User: The target is an ABM domain-containing protein from Bacillales: MIIIHAKFYVNPEKREGFLAEVKPLIAESQAEEGNIYYDLYEQSEQKNVFIMVEAWRDSEAVKFHNATSHFTSFAGKAGEFLSAPLEVKLYNAEETNV

The starting binder is a nanobody: QVQLQESGGGVVGPGGSLRLACAFSGRTDSIYLAAWFRQTPGEERDFVAAINDDGSYTSYGDFVEGRFTITRDNAKNTVNLQMNFLKPEDTADYYCAAITYSGGGYIFQYWGQGTQVTVSS

A model of the two together, with the target as the first chain:
Amino acid sequence: MIIIHAKFYVNPEKREGFLAEVKPLIAESQAEEGNIYYDLYEQSEQKNVFIMVEAWRDSEAVKFHNATSHFTSFAGKAGEFLSAPLEVKLYNAEETNV
Amino acid sequence: QVQLQESGGGVVGPGGSLRLACAFSGRTDSIYLAAWFRQTPGEERDFVAAINDDGSYTSYGDFVEGRFTITRDNAKNTVNLQMNFLKPEDTADYYCAAITYSGGGYIFQYWGQGTQVTVSS
């Protein structure tokens, strides 16, 4: 399972544009066969700081996702919304039972 | 670093064809996604087509309607856009762009200078 954390520092003046563009990205990413979950969260103490929390079945699912029109279209616009560089972390992970 | 150079733009009549090329140089083994975008002055940039590192996955903007084909040749470090059945609405500056493995995927980090396509009536 591949876990992705993508952190967006959104310009306050661009907040509404960002949320409008990310909405179809979320919906279409969740419809991909290889997606386990794809959800956007806002940091409770820092307005306009968002994290996309993603889980994918494997690296092939991530490769497919990154070439989709919904991802690529958003990626072409994403820089316009940000006030600081995007931060992305990928993990190869296994759900554990403790 | 990665550098991108577009070529193949020009003037063509409606229904005509053009083939755009994007040549990569520098750390080209780090590119996992390449794409074409287009922009008309005063408008937002539109997604045209994308292709992954080994060419196994491609996607197109809805306005393409099967008229364009993106291909990639890793031996030549090129990405090409075959544009057929061109319409006046396809008139724009066409940009090649790339995402590297180190960039995490949400931002096209590298952009070419653009090549103009004009479809005259």

Where do they meet?

Reply: Mainly along the target's helical stretch from E60 to G79, and at neighbouring strand residues such as A6, F8, Y38 and E54. The binder uses all three CDR loops and part of its framework. Numbering is sequential along each chain, not by an antibody scheme. All structures and binding effects here are predictions, not experimental findings. Each mutant is made from the template, the best design so far, and compared with it.

User: Binder L33, in CDR1, rests against target N66 and A67. What does L33V do to binding strength?

Reply: Predicted binding strength increases, and this mutant becomes the template. V33 touches only N66, while binder Y32 gains a hydrogen bond to that residue. The shorter side chain may let the loop settle more favourably against the helix.

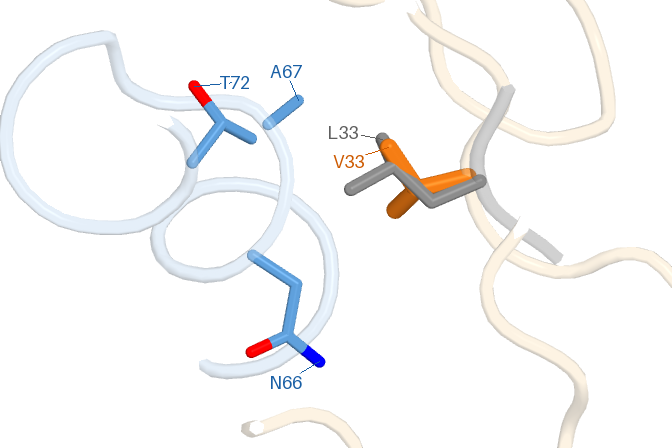
L33V near target N66, A67 and T72, with the old side chain gray, the new one orange and target residues blue. Only one of the repeated predictions is pictured each time, with dashes for its possible hydrogen bonds; some don't hold up in repeat predictions, and the text doesn't count them.

User: Binder F108, in CDR3, lies on target T72, A75 and G76. How does F108D affect complex formation?

Reply: Complex formation is predicted to be strongly disfavoured, so the template stays. The pose shifts, D108 only grazes target P85, and binder Y32 loses its hydrogen bond. A small, charged side chain is probably a poor cover for this largely nonpolar helix face.

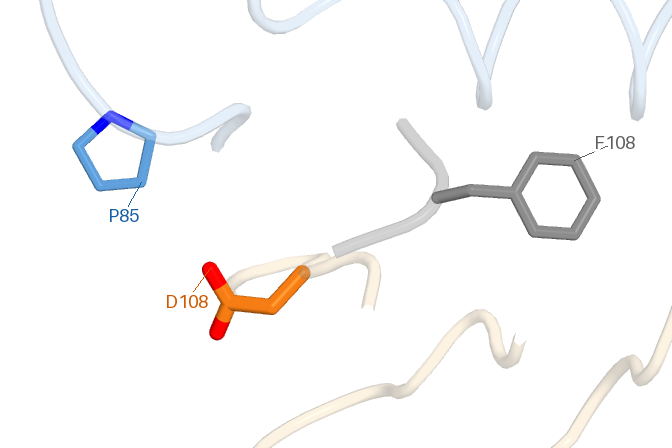
F108D near target P85, with the old binder laid onto the new pose.

User: Binder N52, in CDR2, brushes target K63 and A67. Does N52S promote or disrupt association?

Reply: Predicted association is essentially unaffected, and the substitution is not kept. S52 sits against K63, but exchanging these small polar residues seems to matter little here.

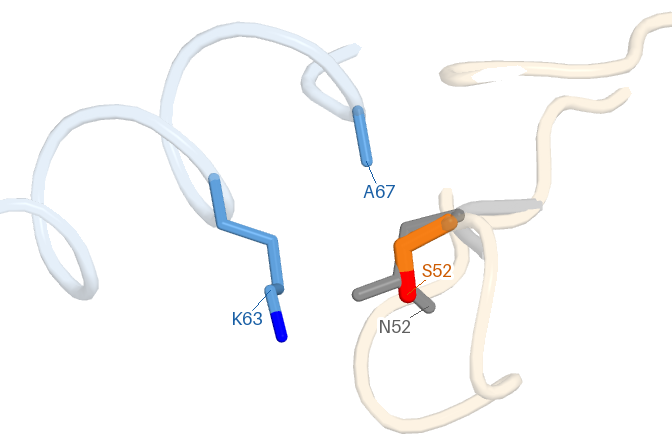
N52S beside target K63 and A67.

User: Binder G105, in CDR3, makes only faint contact with target F71 and A75. What is the impact of G105L?

Reply: Binding is predicted to strengthen, making this the new template. L105 reaches L90 on a target strand. Leucine plausibly buries nonpolar surface that glycine cannot, and may also make the loop less flexible.

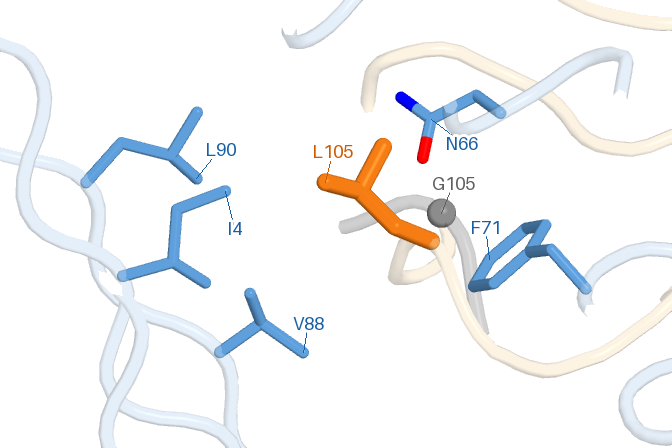
G105L among target I4, N66, F71, V88 and L90.

User: Next door, binder G104 skims target V88. What does G104N mean for complex formation?

Reply: It is predicted to leave complex formation about the same, so G104 stays. N104 contacts target L86 and hydrogen-bonds to its backbone. That bond may only repay the cost of taking water away from the polar groups.

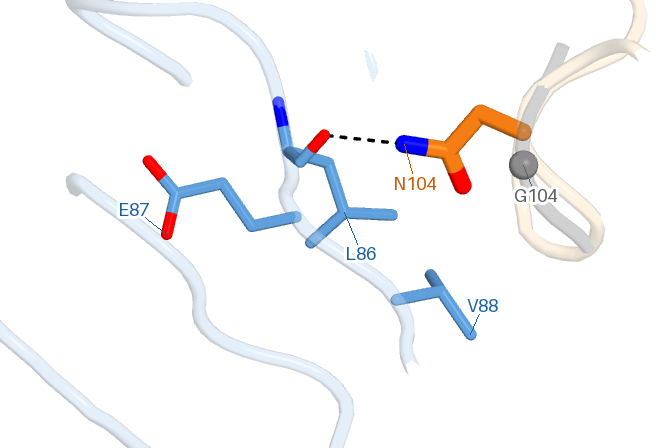
G104N beside target L86, E87 and V88.

User: In binder CDR3, S102 has no stable target contact and L105 touches target L90. How does S102D with L105G affect association?

Reply: Association is predicted to weaken, and neither is kept. D102 makes no stable contact either, and G105 only brushes target N66 and F71. Undoing the leucine's earlier gain is a likely cause, though this mutant cannot separate the two substitutions.

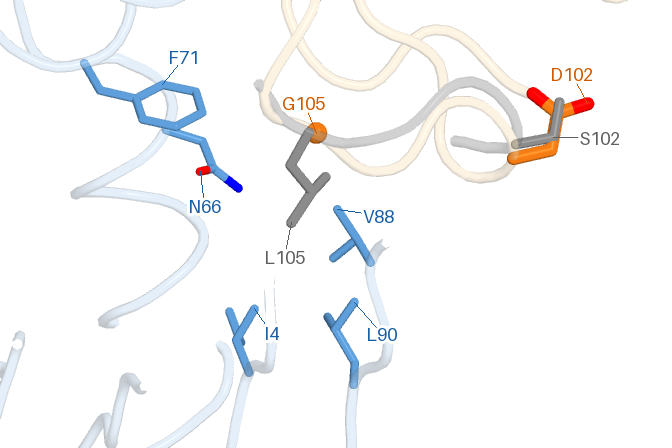
L105G and S102D, with target I4, N66, F71, V88 and L90.

User: Binder I107, also in CDR3, nestles against target A78 and L86. What does I107Y do to binding strength?

Reply: Predicted binding strength decreases, so I107 remains. Y107 gives up both contacts and lies against target G79 instead. The ring is probably too bulky for the nonpolar niche that isoleucine fills.

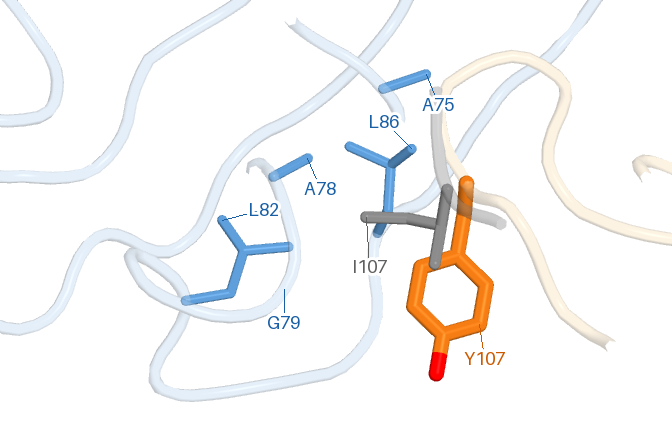
I107Y among target A75, A78, G79, L82 and L86.

User: Binder N52 lightly touches target K63 and A67, while S102 has no lasting partner. How does N52S with S102D affect complex formation?

Reply: Complex formation is predicted to be favoured, and both enter the template. S52 rests on K63, and D102 has no stable target contact, so the contacts do little to explain the gain. N52S alone was neutral on an earlier template, but S102D is not tested alone, so the credit belongs to the pair.

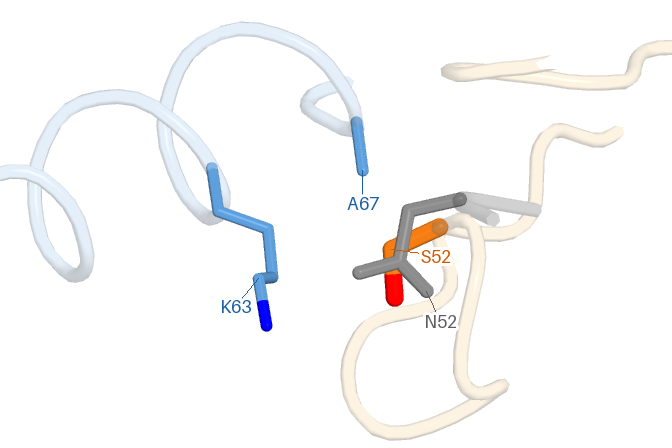
N52S, one substitution of the pair, beside target K63 and A67.

User: Binder Y32, in CDR1, presses on target N66 and hydrogen-bonds to it. Does Y32F promote or disrupt association?

Reply: Association is predicted to suffer, so Y32 stays. F32 loses the hydrogen bond and hardly reaches N66, although binder I99 gains contact with target F71. The tyrosine hydroxyl appears to help hold CDR1 on the helix.

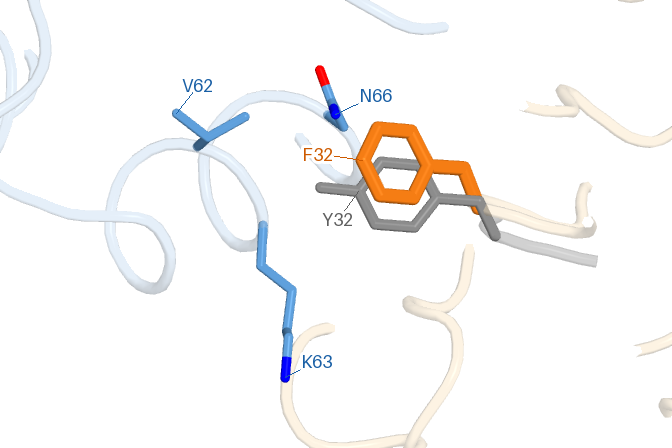
Y32F near target V62, K63 and N66.

User: In the current template, binder L105 leans on target N66. What is the impact of L105G alone?

Reply: Binding is predicted to weaken, and L105 is retained. G105 has no stable target contact, binder Y32 loses its bond to N66, and binder E44 comes close to the like-charged target E80. The leucine may help position the binder as well as supply contact.

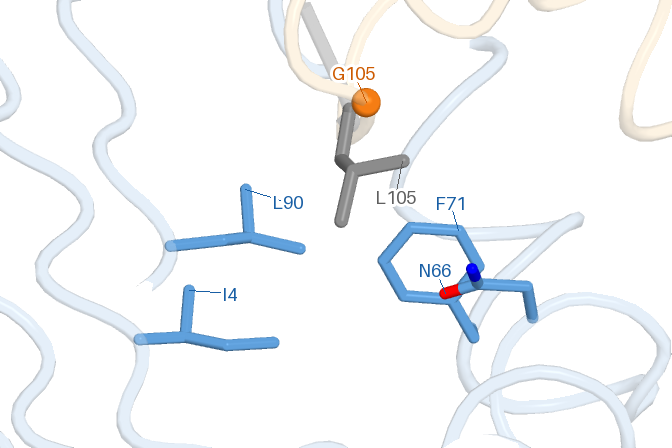
L105G near target I4, N66, F71 and L90.

User: Binder Q109, in CDR3, has no steady contact with the target. What does Q109A mean for complex formation?

Reply: Complex formation is predicted to be disfavoured, so Q109 stays. A109 has no steady contact either, leaving the result unexplained by the interface. Glutamine might support the shape of the loop.

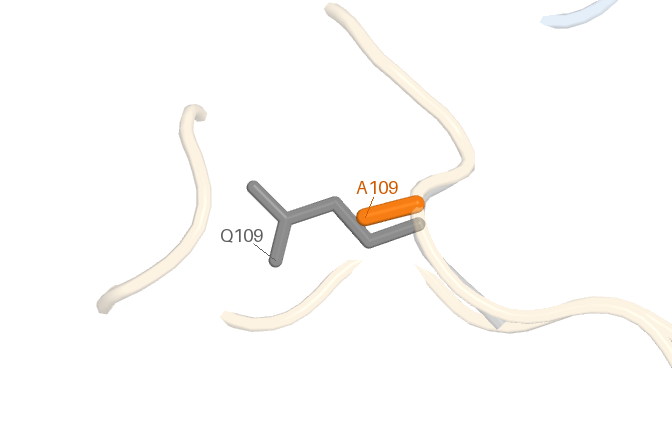
Q109A, with no target residue close enough to be drawn.

User: Binder Y106, in CDR3, sits among target A6, F8, F71, F74 and L86, contacts E54, and hydrogen-bonds to Y38 and E54. How does Y106V affect association?

Reply: Association is predicted to be severely disrupted, and the template is unchanged. V106 touches only target L86 and V88, without those hydrogen bonds. Binder Y32 also loses its bond to N66, and I107 loses target A78. Valine seems too short for this pocket and has no polar tip to offer.

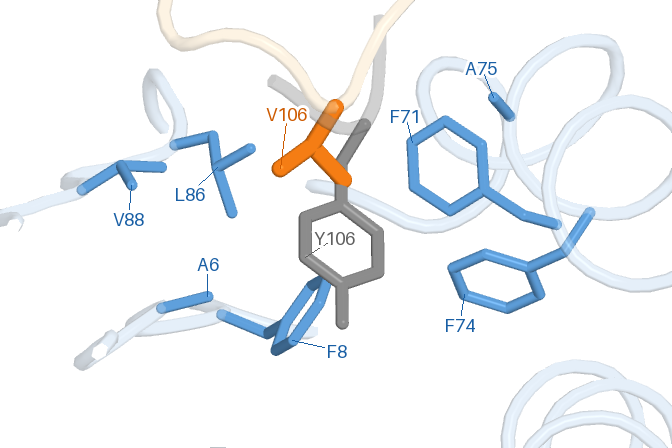
Y106V among target A6, F8, F71, F74, L86 and V88.

User: Binder Y32 bonds to target N66, whereas Q109 has no regular partner. What does Y32F with Q109A do to binding strength?

Reply: Predicted binding strength falls, and the pair is set aside. F32 rests on N66 without the hydrogen bond, and A109 has no stable contact. This fits the loss each substitution gives alone.

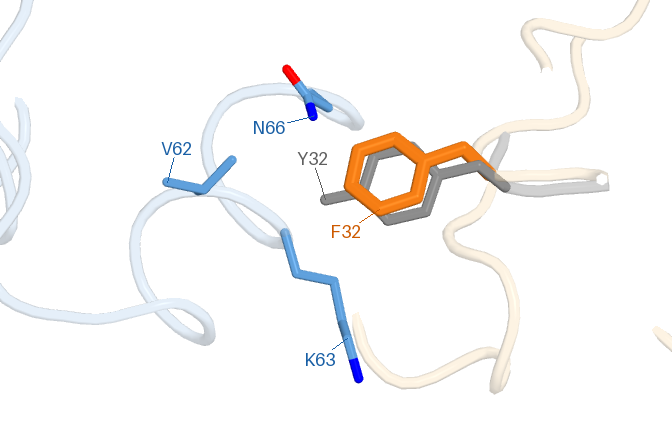
Y32F, from the mutant that also carries Q109A, near target V62, K63 and N66.

User: Binder Y32 and L105 both touch target N66, Y32 with a hydrogen bond. How does Y32F with L105G affect complex formation?

Reply: Complex formation is predicted to be less favourable, so both original residues stay. F32 keeps contact but not the bond, and G105 merely grazes target N66 and F71. Both changes probably loosen the hold around N66.

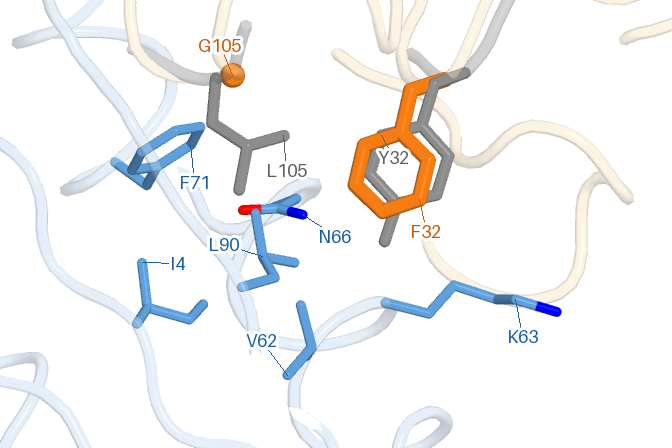
Y32F and L105G around target I4, V62, K63, N66, F71 and L90.

User: Binder V33 contacts target N66. Does V33I promote or disrupt association?

Reply: Neither: predicted association is about the same, and V33 stays. I33 touches target N66 and A67, and binder Y32 gains contact with K63. Leucine also reached A67 yet fared worse than valine, so the branching near the backbone that valine and isoleucine share may matter more than size.

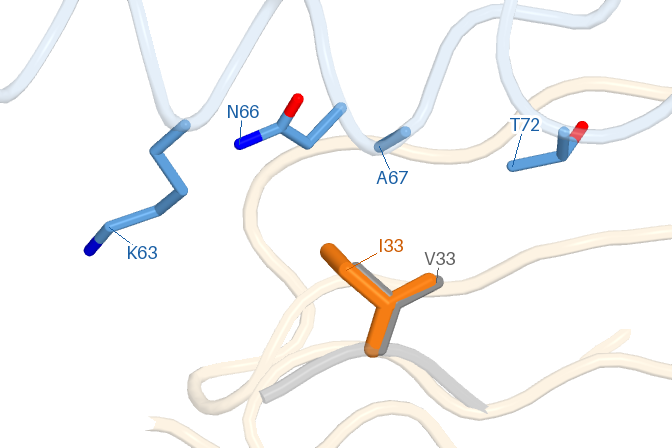
V33I beside target K63, N66, A67 and T72.

User: Binder A50, in CDR2, lies against target T72. What is the impact of A50P?

Reply: Predicted binding strength is largely unaffected, so A50 remains. P50 touches target A67 as well as T72, and binder S59 and the Y60 backbone gain hydrogen bonds to target S69. Proline's backbone constraints may offset these additions.

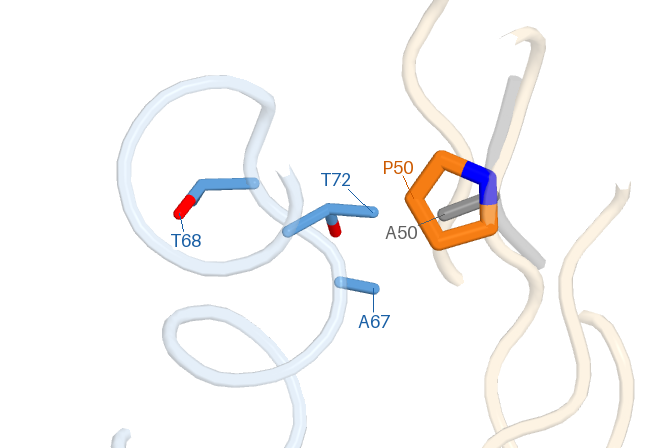
A50P near target A67, T68 and T72.

User: Binder Y106 occupies the pocket lined by target F8, F71 and F74, bonding to Y38 and E54. What does Y106R mean for complex formation?

Reply: Complex formation is predicted to be disfavoured, though less than with valine, and Y106 stays. R106 forms a salt bridge with target E54, hydrogen-bonds to N66 and touches F71 and V88. It loses Y38 and much of the nonpolar lining, and binder Y32 loses its bond to N66. Reaching E54 apparently makes up only partly for the missing ring.

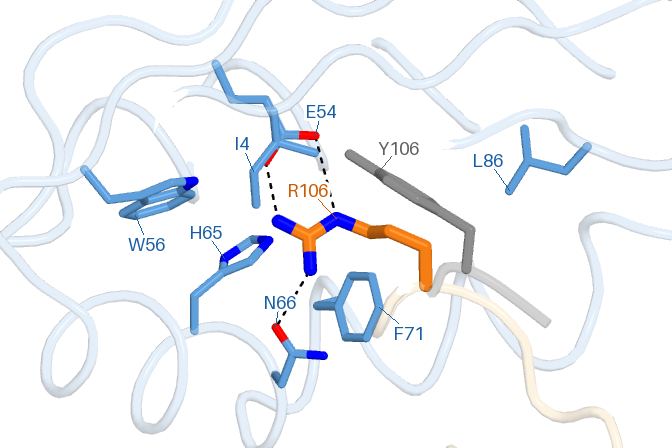
R106 replacing Y106 (Y106R) among target I4, E54, W56, H65, N66, F71 and L86.

User: Binder L105 rests on target N66, and Q109 has no stable partner. How does L105G with Q109A affect association?

Reply: Association is predicted to be strongly disrupted, and neither is kept. G105 only skims target L86 and V88, and A109 has no stable contact. Each is unfavourable alone, and together they may leave CDR3 poorly supported.

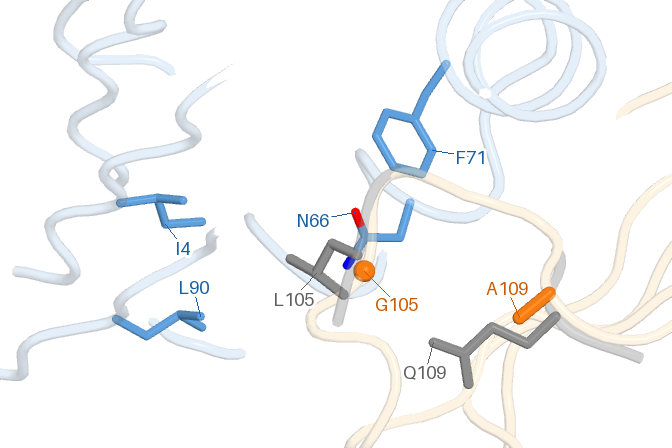
L105G and Q109A, with target I4, N66, F71 and L90.

User: Which design comes out best overall?

Reply: The one carrying L33V, N52S, S102D and G105L. It is predicted to bind far better than the start, and its interface is modelled with confidence.

Its sequence is: QVQLQESGGGVVGPGGSLRLACAFSGRTDSIYVAAWFRQTPGEERDFVAAISDDGSYTSYGDFVEGRFTITRDNAKNTVNLQMNFLKPEDTADYYCAAITYDGGLYIFQYWGQGTQVTVSS

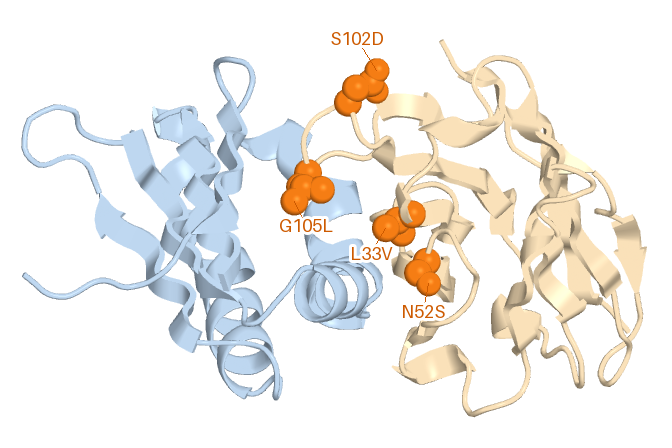
The final complex, with the target pale blue, the binder pale orange and side chains that differ from the start as orange spheres.

User: What does this target want from a binder?

Reply: Above all, the predictions favour aromatic residues at binder positions 106 and 108. Tyrosine at 106 fills a nonpolar pocket while bonding to target Y38 and E54, and phenylalanine at 108 covers the helix at T72, A75 and G76. Beside them, isoleucine suits 107 and leucine suits 105. In CDR1, they favour tyrosine at 32, bonding to target N66, and valine or isoleucine at 33. They also favour keeping Q109 and pairing S52 with D102, for reasons the contacts leave unclear.

The rest of the modelled interface is untested by substitution. Binder D53 and D54 form salt bridges with target K63, Y57 bonds to E60, S59 bonds to the backbone of A67 and S69, and framework F37 and F47 lie along the helix.

The predictions argue against aspartate at 108, valine or arginine at 106, a bulky ring at 107, glycine at 105 and removing the hydroxyl at 32. Extra contacts alone, as with G104N and A50P, need not improve predicted binding.